Mutational analysis of a nanobody against a mycobacterial SDR family oxidoreductase

The starting design is a 126-residue nanobody (VHH) that sets all three CDR loops against an SDR family NAD(P)-dependent oxidoreductase from Mycobacteriaceae. All structures and changes in binding are computed, and none has been checked by measurement.

Target sequence, possibly one domain of the protein: MTRLMKHSIVAVVLDAGTDAGLATAHSLLAEGHRVVVTARQAGPLVRITHGYPADRIYALAADTHDRGQFDQVLALTRARFGRVDMIVDPELYRSVLPASA

Starting design: QVQLVESGGALVQPGGSLRLSCAASGFPIYRLSMRWYRQAPGKEREWVAAISRVGDTKTYEDSVKGRFTISRDDARNTVYLQMNSLKPEDTAVYYCAAGMWMRPGTLYDESTVTHWGQGTQVTVSS

The predicted pose of the binder on its target:
Amino acid sequence: MTRLMKHSIVAVVLDAGTDAGLATAHSLLAEGHRVVVTARQAGPLVRITHGYPADRIYALAADTHDRGQFDQVLALTRARFGRVDMIVDPELYRSVLPASA
Amino acid sequence: QVQLVESGGALVQPGGSLRLSCAASGFPIYRLSMRWYRQAPGKEREWVAAISRVGDTKTYEDSVKGRFTISRDDARNTVYLQMNSLKPEDTAVYYCAAGMWMRPGTLYDESTVTHWGQGTQVTVSS
């Protein structure tokens, strides 16, 4: 169990247009967190955001392998939700999960 | 595939210097916080230094402050640990580590590490 489970966070889920990205985003949302999901194309993000209110999830089309677009995702996340606590690669998140509340 | 590979570990005399390198592949390091840990024989692995993803914040364990410097070169996808004024108690396997958490209080916590290198041996002995 970590200190991190005691507070809601703002997470940015990278390359989220995959089944792993959907699972990661929904796991974070289920834990009470706010989530930005990003992918090179907006289409794959639609299913992730379905059923969640705009104060919990925000979708951004961006190529986060481009440093400038990545920095802009972070800036827009801060503007929308006030902070960035975690930048999540879905493949890494599945293999190293923090203790849950 | 995501990989961290340390190099630069060596046998060195007390008072000497070494520079460790950590080359990352499979992801750009500007997405992650980067850290160095070390483990001496028979001891727990301990945090040594951390650098923010932007590189504007560098933090160090008290026993290495003023002697060690962490840095990053995003163009080479590499993190460095410059170790000066080495002492026998710095003898350890040094590990590069990466994490997804960005809050300052999480940078030293091993539970937030997502990837470890295999380590490089530093021996400080006369």
């Amino acid at each position: 169990m970590t200190r991190l489970m005691k507070h809601s966070i703002v997470a940015v889920v990278l390359d989220a247009g995959t089944d792993a990205g959907l699972a990661t985003a929904h796991s974070l949302l289920a834990e009470g967190h706010r989530v930005v999901v990003t992918a090179r194309q907006a289409g794959p993000l639609v299913r992730i955001t379905h059923g969640y209110p705009a104060d919990r999830i925000y979708a951004l089309a961006a190529d986060t392998h481009d440093r400038g677009q990545f920095d802009q995702v972070l800036a827009l996340t801060r503007a929308r939700f006030g902070r960035v606590d975690m930048i999540v690669d879905p493949e890494l998140y599945r293999s190293v999960l923090p203790a849950s509340a | 595939q995501v990989q961290l590979v340390e190099s630069g570990g060596a046998l060195v005399q007390p008072g000497g210097s070494l520079r460790l390198s950590c080359a990352a592949s499979g992801f750009p390091i500007y997405r992650l916080s980067m850290r160095w840990y070390r483990q001496a024989p028979g001891k727990e692995r301990e945090w040594v230094a951390a650098i923010s993803r932007v590189g504007d914040t560098k933090t160090y364990e008290d026993s290495v402050k003023g002697r060690f410097t962490i840095s990053r070169d995003d163009a080479r996808n590499t993190v460095y640990l410059q170790m000066n004024s080495l002492k026998p108690e710095d003898t350890a396997v040094y590990y590069c580590a990466a994490g997804m958490w960005m809050r300052p209080g999480t940078l030293y916590d091993e539970s937030t590490v997502t990837h470890w290198g295999q380590g490089t041996q530093v021996t400080v002995s006369s």

Residues are numbered sequentially along each chain, without an antibody scheme. Binder Y30 and R31 in CDR1 and R53 in CDR2 surround target F70, while framework D74 forms a salt bridge with target R67. CDR3 follows a target strand, with binder M100 and M102 making backbone hydrogen bonds to target I87 and D85, and binder R103 pairing with the charge of D85. Mutations always refer to the binder.

With R103K, the predicted affinity for the target stays about where it was. Lysine still lies against target D85 and near the like charge of target R83, but the salt bridge to D85 is gone, which suggests that it contributes little. The starting design remains the working design.

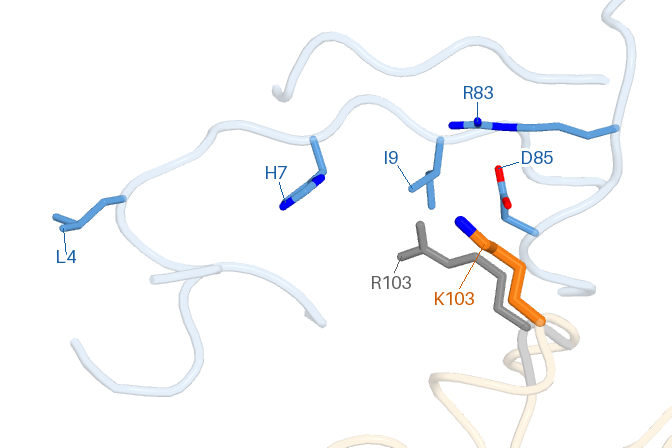
R103K near target R83 and D85, with the old side chain in gray, the new one in orange and target residues in blue. The close-ups each come from a single predicted structure, whose polar contacts are dashed; the text follows the consensus of the predictions, so the two can differ.

Y30F/R53Y improves predicted binding over the working design. Binder F30 gives up a hydrogen bond to the backbone of target H65 but stays against target R67 and F70. Binder Y53 trades a salt bridge with target D71 for a hydrogen bond and packing with R67. Removing a positive charge near target R67 and R78 may help, although neither mutation is tested alone. Both are carried forward.

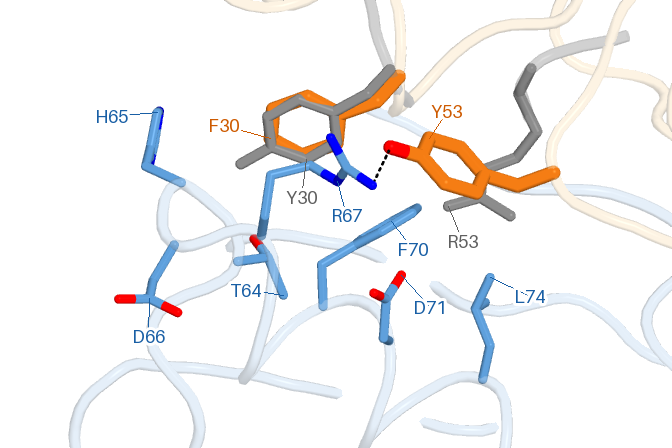
Y30F/R53Y with target H65, R67, F70, D71 and L74.

Carrying M100L/R103D, the binder is predicted to interact more weakly than the working design. Leucine keeps target M86, V88 and Y93 but loses L92 and the backbone hydrogen bond to I87. Aspartate only grazes target D85, and the backbone bond from binder M102 to D85 also disappears. An acid beside D85 may loosen the strand pairing, but the two effects cannot be separated. The pair is dropped.

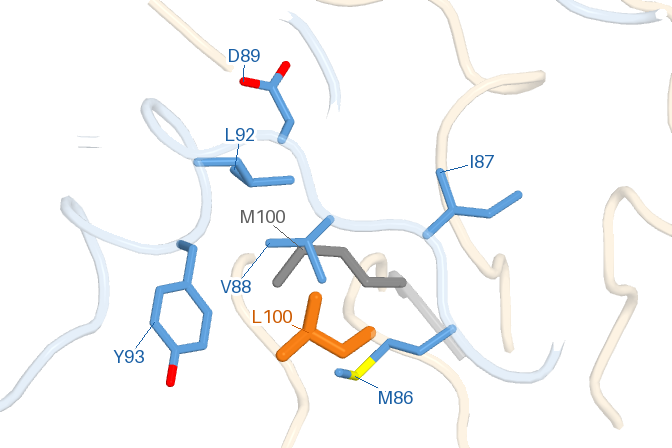
M100L with target M86, I87, V88, L92 and Y93.

With P28N, the computed affinity falls sharply. Proline rests against target H65, whereas asparagine finds no lasting partner. Hydrogen bonds from binder R31 to target H65 and from binder Y53 to target R67 are lost as well. The rigid proline ring may both supply a contact and shape CDR1, and it is retained.

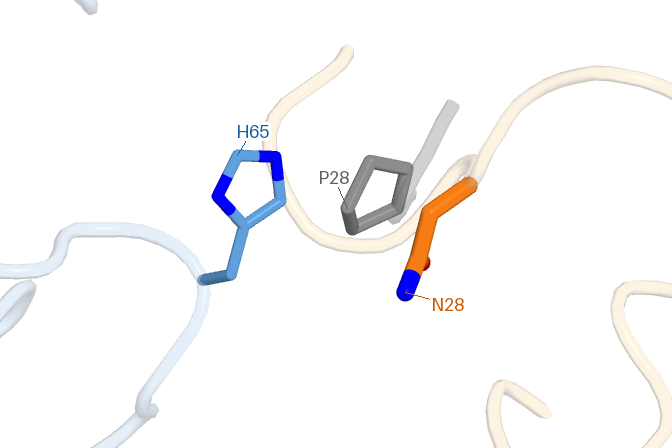
P28N beside target H65.

R31V weakens predicted binding relative to the working design. Valine preserves the nonpolar contact with target L14 and F70. It cannot reproduce the salt bridges to target D15 and D89 or the hydrogen bonds to target T64 and H65 that arginine makes in the working design. The charged tip therefore appears to matter, and arginine stays.

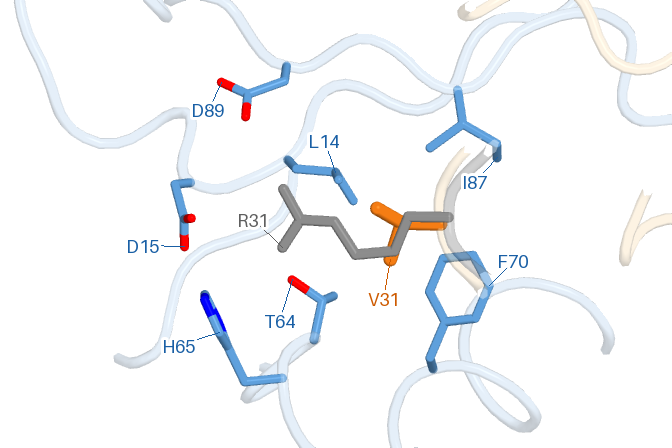
R31V among target L14, D15, T64, H65, F70 and D89.

Carrying Y108K, the binder roughly matches the working design in modelled binding. Neither side chain makes a persistent target contact from this CDR3 position, which probably explains why so different a residue is tolerated. The mutation is not adopted.

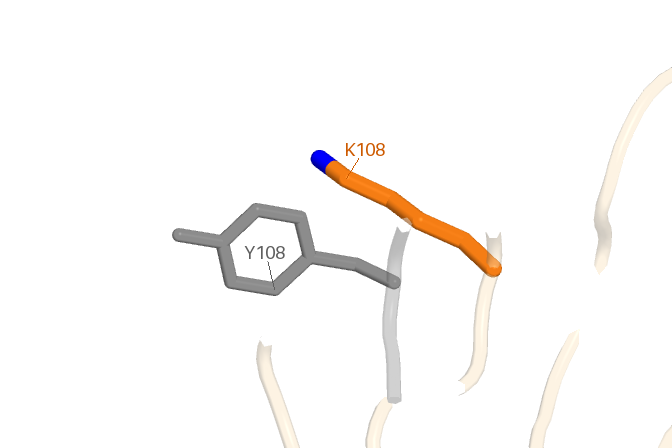
Y108K, with no target residue close enough to be drawn.

With P28T, the predicted affinity falls. Threonine only brushes target H65, and binder R31 and Y53 again lose their hydrogen bonds to target H65 and R67. The penalty is smaller than with asparagine, but both results suggest that a small polar residue is a poor substitute for this proline. The working design is unchanged.

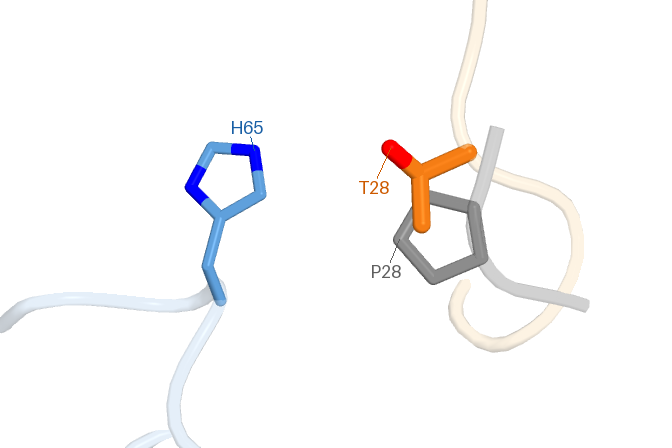
P28T beside target H65.

V54W/W101Y lowers computed binding relative to the working design. In CDR2, the new tryptophan meets target L74 and R78 in place of V84. In CDR3, tyrosine retains target M86 but loses I9 and D85. The smaller ring may cover the strand less well, though the added bulk at binder position 54 could also be responsible. Neither mutation is kept.

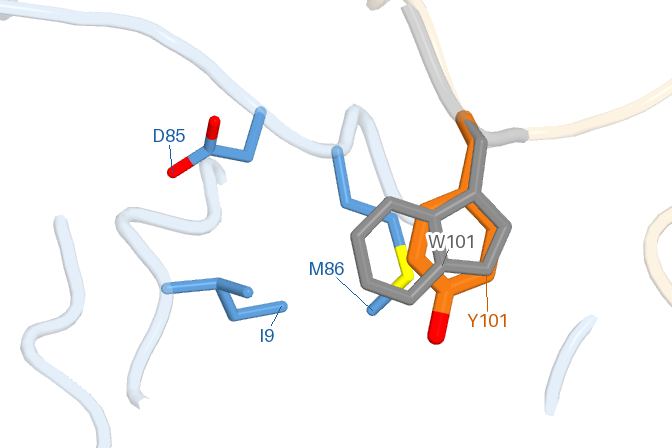
W101Y with target I9, D85 and M86.

Carrying Y53R/M102S, the binder forms a far weaker predicted interaction than the working design. Arginine regains the salt bridge to target D71 but replaces a hydrogen bond to target R67 with a nearby like charge. Serine bonds to the backbone of target D85, but the backbone-to-backbone bond and methionine's contact with target I87 are lost. Either change could contribute, and both are discarded.

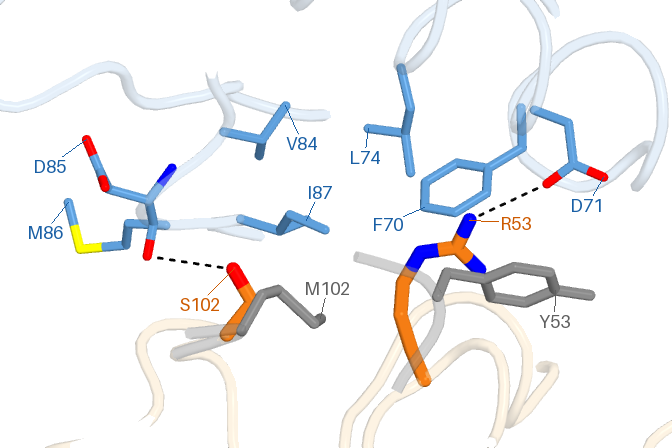
Y53R/M102S with target F70, D71, L74, D85 and I87.

With M100I, the modelled affinity rises. Isoleucine keeps target V88 and Y93 and reaches target M1, while giving up other contacts, including the backbone bond to target I87. Binder V54 moves from target V84 to F70 and L74. These exchanges do not clearly explain the gain, although a beta-branched side chain may suit an extended backbone beside the strand. M100I joins the working design.

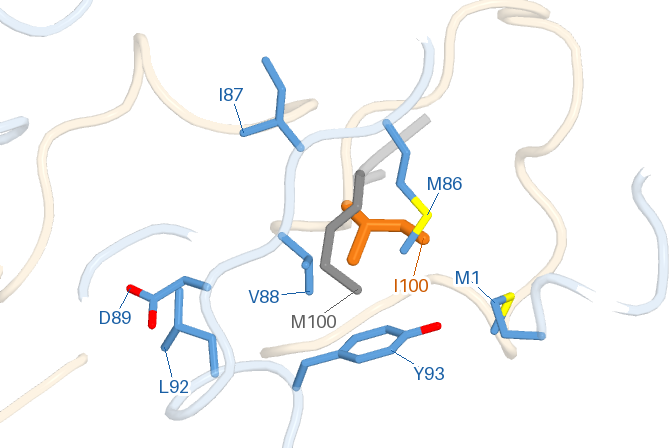
M100I with target M1, M86, I87, V88 and Y93.

T114M strengthens predicted binding over the working design. Threonine at this CDR3 position touches only target L92, whereas methionine extends across V88, D89, L92 and Y93. The longer, flexible side chain probably buries more of the largely nonpolar surface where the target strand leads into a helix. The mutation is carried forward.

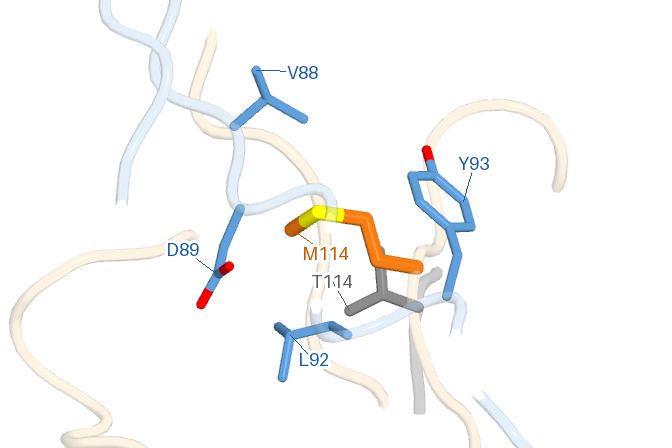
T114M with target V88, D89, L92 and Y93.

Carrying F27G, the binder is expected to hold the target far more weakly than the working design. Glycine removes the CDR1 ring that lies against target L92, and binder M114 loses target V88 and D89. The phenylalanine may therefore support M114 as well as make its own contact, and glycine may also loosen the loop. Phenylalanine is retained.

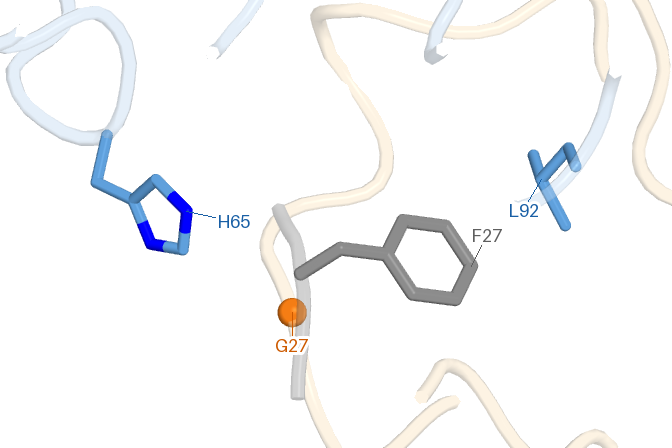
F27G with target H65 and L92.

With I100A/W101I, the predicted affinity drops. Alanine no longer reaches target M1 or V88 and only skims M86 and I87. Binder I101 keeps the contact and backbone bond with target I87 that W101 makes in the working design, but loses target V84, D85 and M86. Reduced coverage of the strand is a likely cause, with neither mutation isolated. The pair is set aside.

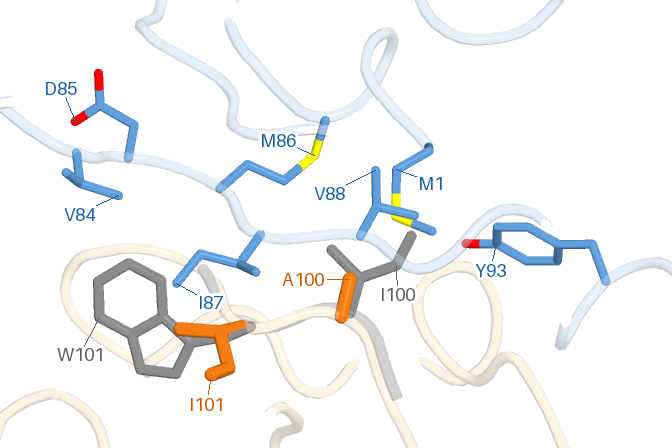
I100A/W101I with target M1 and V84 through V88.

W101M greatly weakens computed binding relative to the working design. Methionine also preserves the backbone bond to target I87 while losing V84, D85 and M86. Elsewhere, binder F27 leaves target L92, and binder V54 leaves target F70 and L74. This single mutation suggests that the broad indole ring supplies packing that backbone pairing cannot replace. Tryptophan stays.

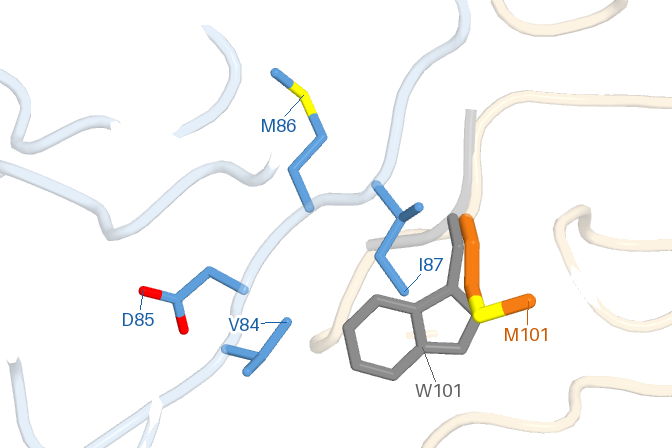
W101M with target V84, D85, M86 and I87.

Carrying L32R/R103G, the binder forms a much weaker modelled interaction than the working design. Arginine in CDR1 gains a salt bridge to target D89 but sacrifices leucine's packing against I87 and D89. Glycine loses all steady contact, including hydrogen bonds to the backbone of target V84 and D85. The binder shifts on the target, and its F27 and P28 lose target L92 and H65. Either mutation could drive the shift, and neither is kept.

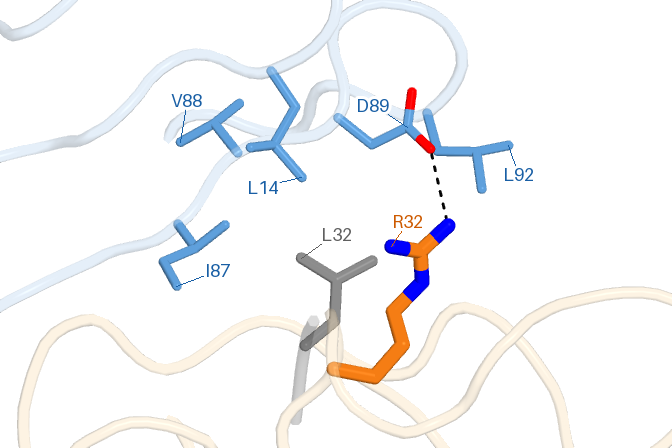
L32R with target L14, I87, V88, D89 and L92.

With R103L, the predicted affinity is essentially unchanged. Leucine keeps the backbone bond to target D85 while losing the salt bridge, the hydrogen bond to target V84 and the like-charge proximity to target R83. Together with R103K, this suggests that the salt bridge is dispensable and that the backbone may matter more here. The working design keeps arginine.

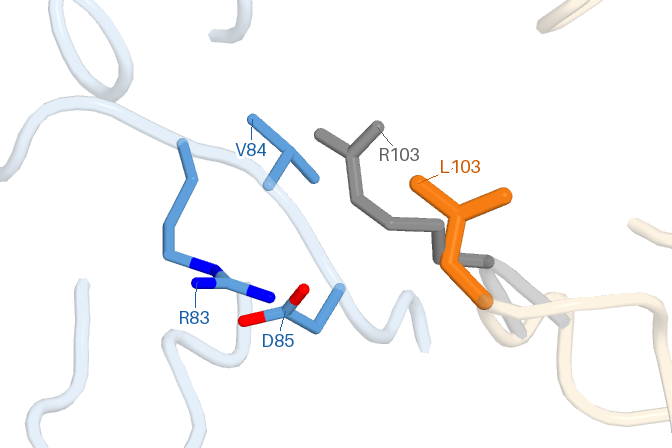
R103L with target R83, V84 and D85.

R31E makes predicted binding far poorer than that of the working design. Glutamate still touches target L14, T64 and F70 and hydrogen-bonds to T64, but the salt bridges to target D15 and D89 vanish. Binder F27 and M114 also lose contacts. The penalty exceeds that seen earlier with valine, consistent with repulsion from the target's acids. The mutation is rejected.

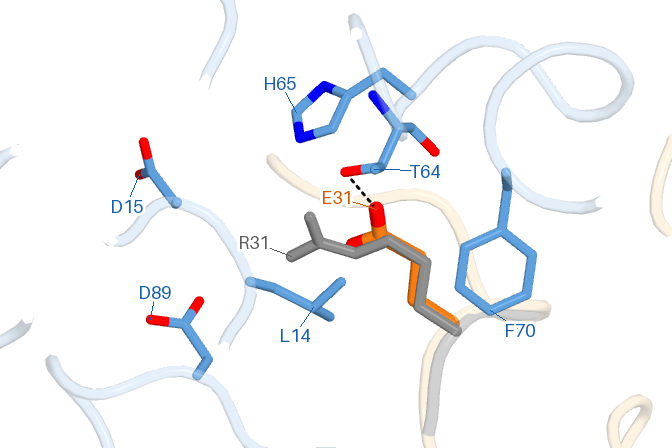
R31E among target L14, D15, T64, F70 and D89.

The best design overall is Y30F/R53Y/M100I/T114M. It is predicted to bind far better than the starting design, and its interface is modelled with confidence.

Final design: QVQLVESGGALVQPGGSLRLSCAASGFPIFRLSMRWYRQAPGKEREWVAAISYVGDTKTYEDSVKGRFTISRDDARNTVYLQMNSLKPEDTAVYYCAAGIWMRPGTLYDESTVMHWGQGTQVTVSS

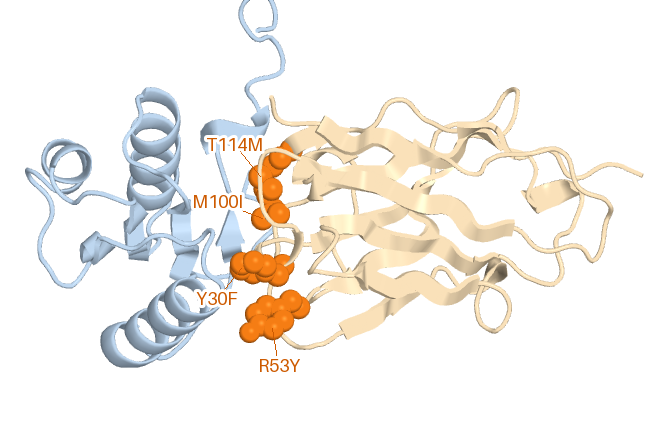
The whole final complex, with the target in pale blue, the binder in pale orange and side chains that differ from the start as orange spheres.

The predictions favor a binder that covers both the target helix around F70 and the stretch from target V84 to Y93. In CDR1, they favor arginine at position 31 to pair with target D15 and D89, proline at 28 against target H65, and phenylalanine at 27 against target L92. Uncharged aromatics at binder positions 30 and 53 are favored as a pair beside target R67 and F70. In CDR3, the preferences are isoleucine at 100, tryptophan at 101 over the target strand, and methionine at 114 across target V88, L92 and Y93, with backbone hydrogen bonds to target D85 and I87.

Binder position 103 tolerates lysine or leucine, and position 108 tolerates lysine. The predictions disfavor removing or reversing the charge at binder position 31, placing small polar residues at 28, and stripping the rings from 27 or 101. Aspartate or glycine at 103, arginine at 32 and serine at 102 also merit caution, although each appears only alongside another mutation.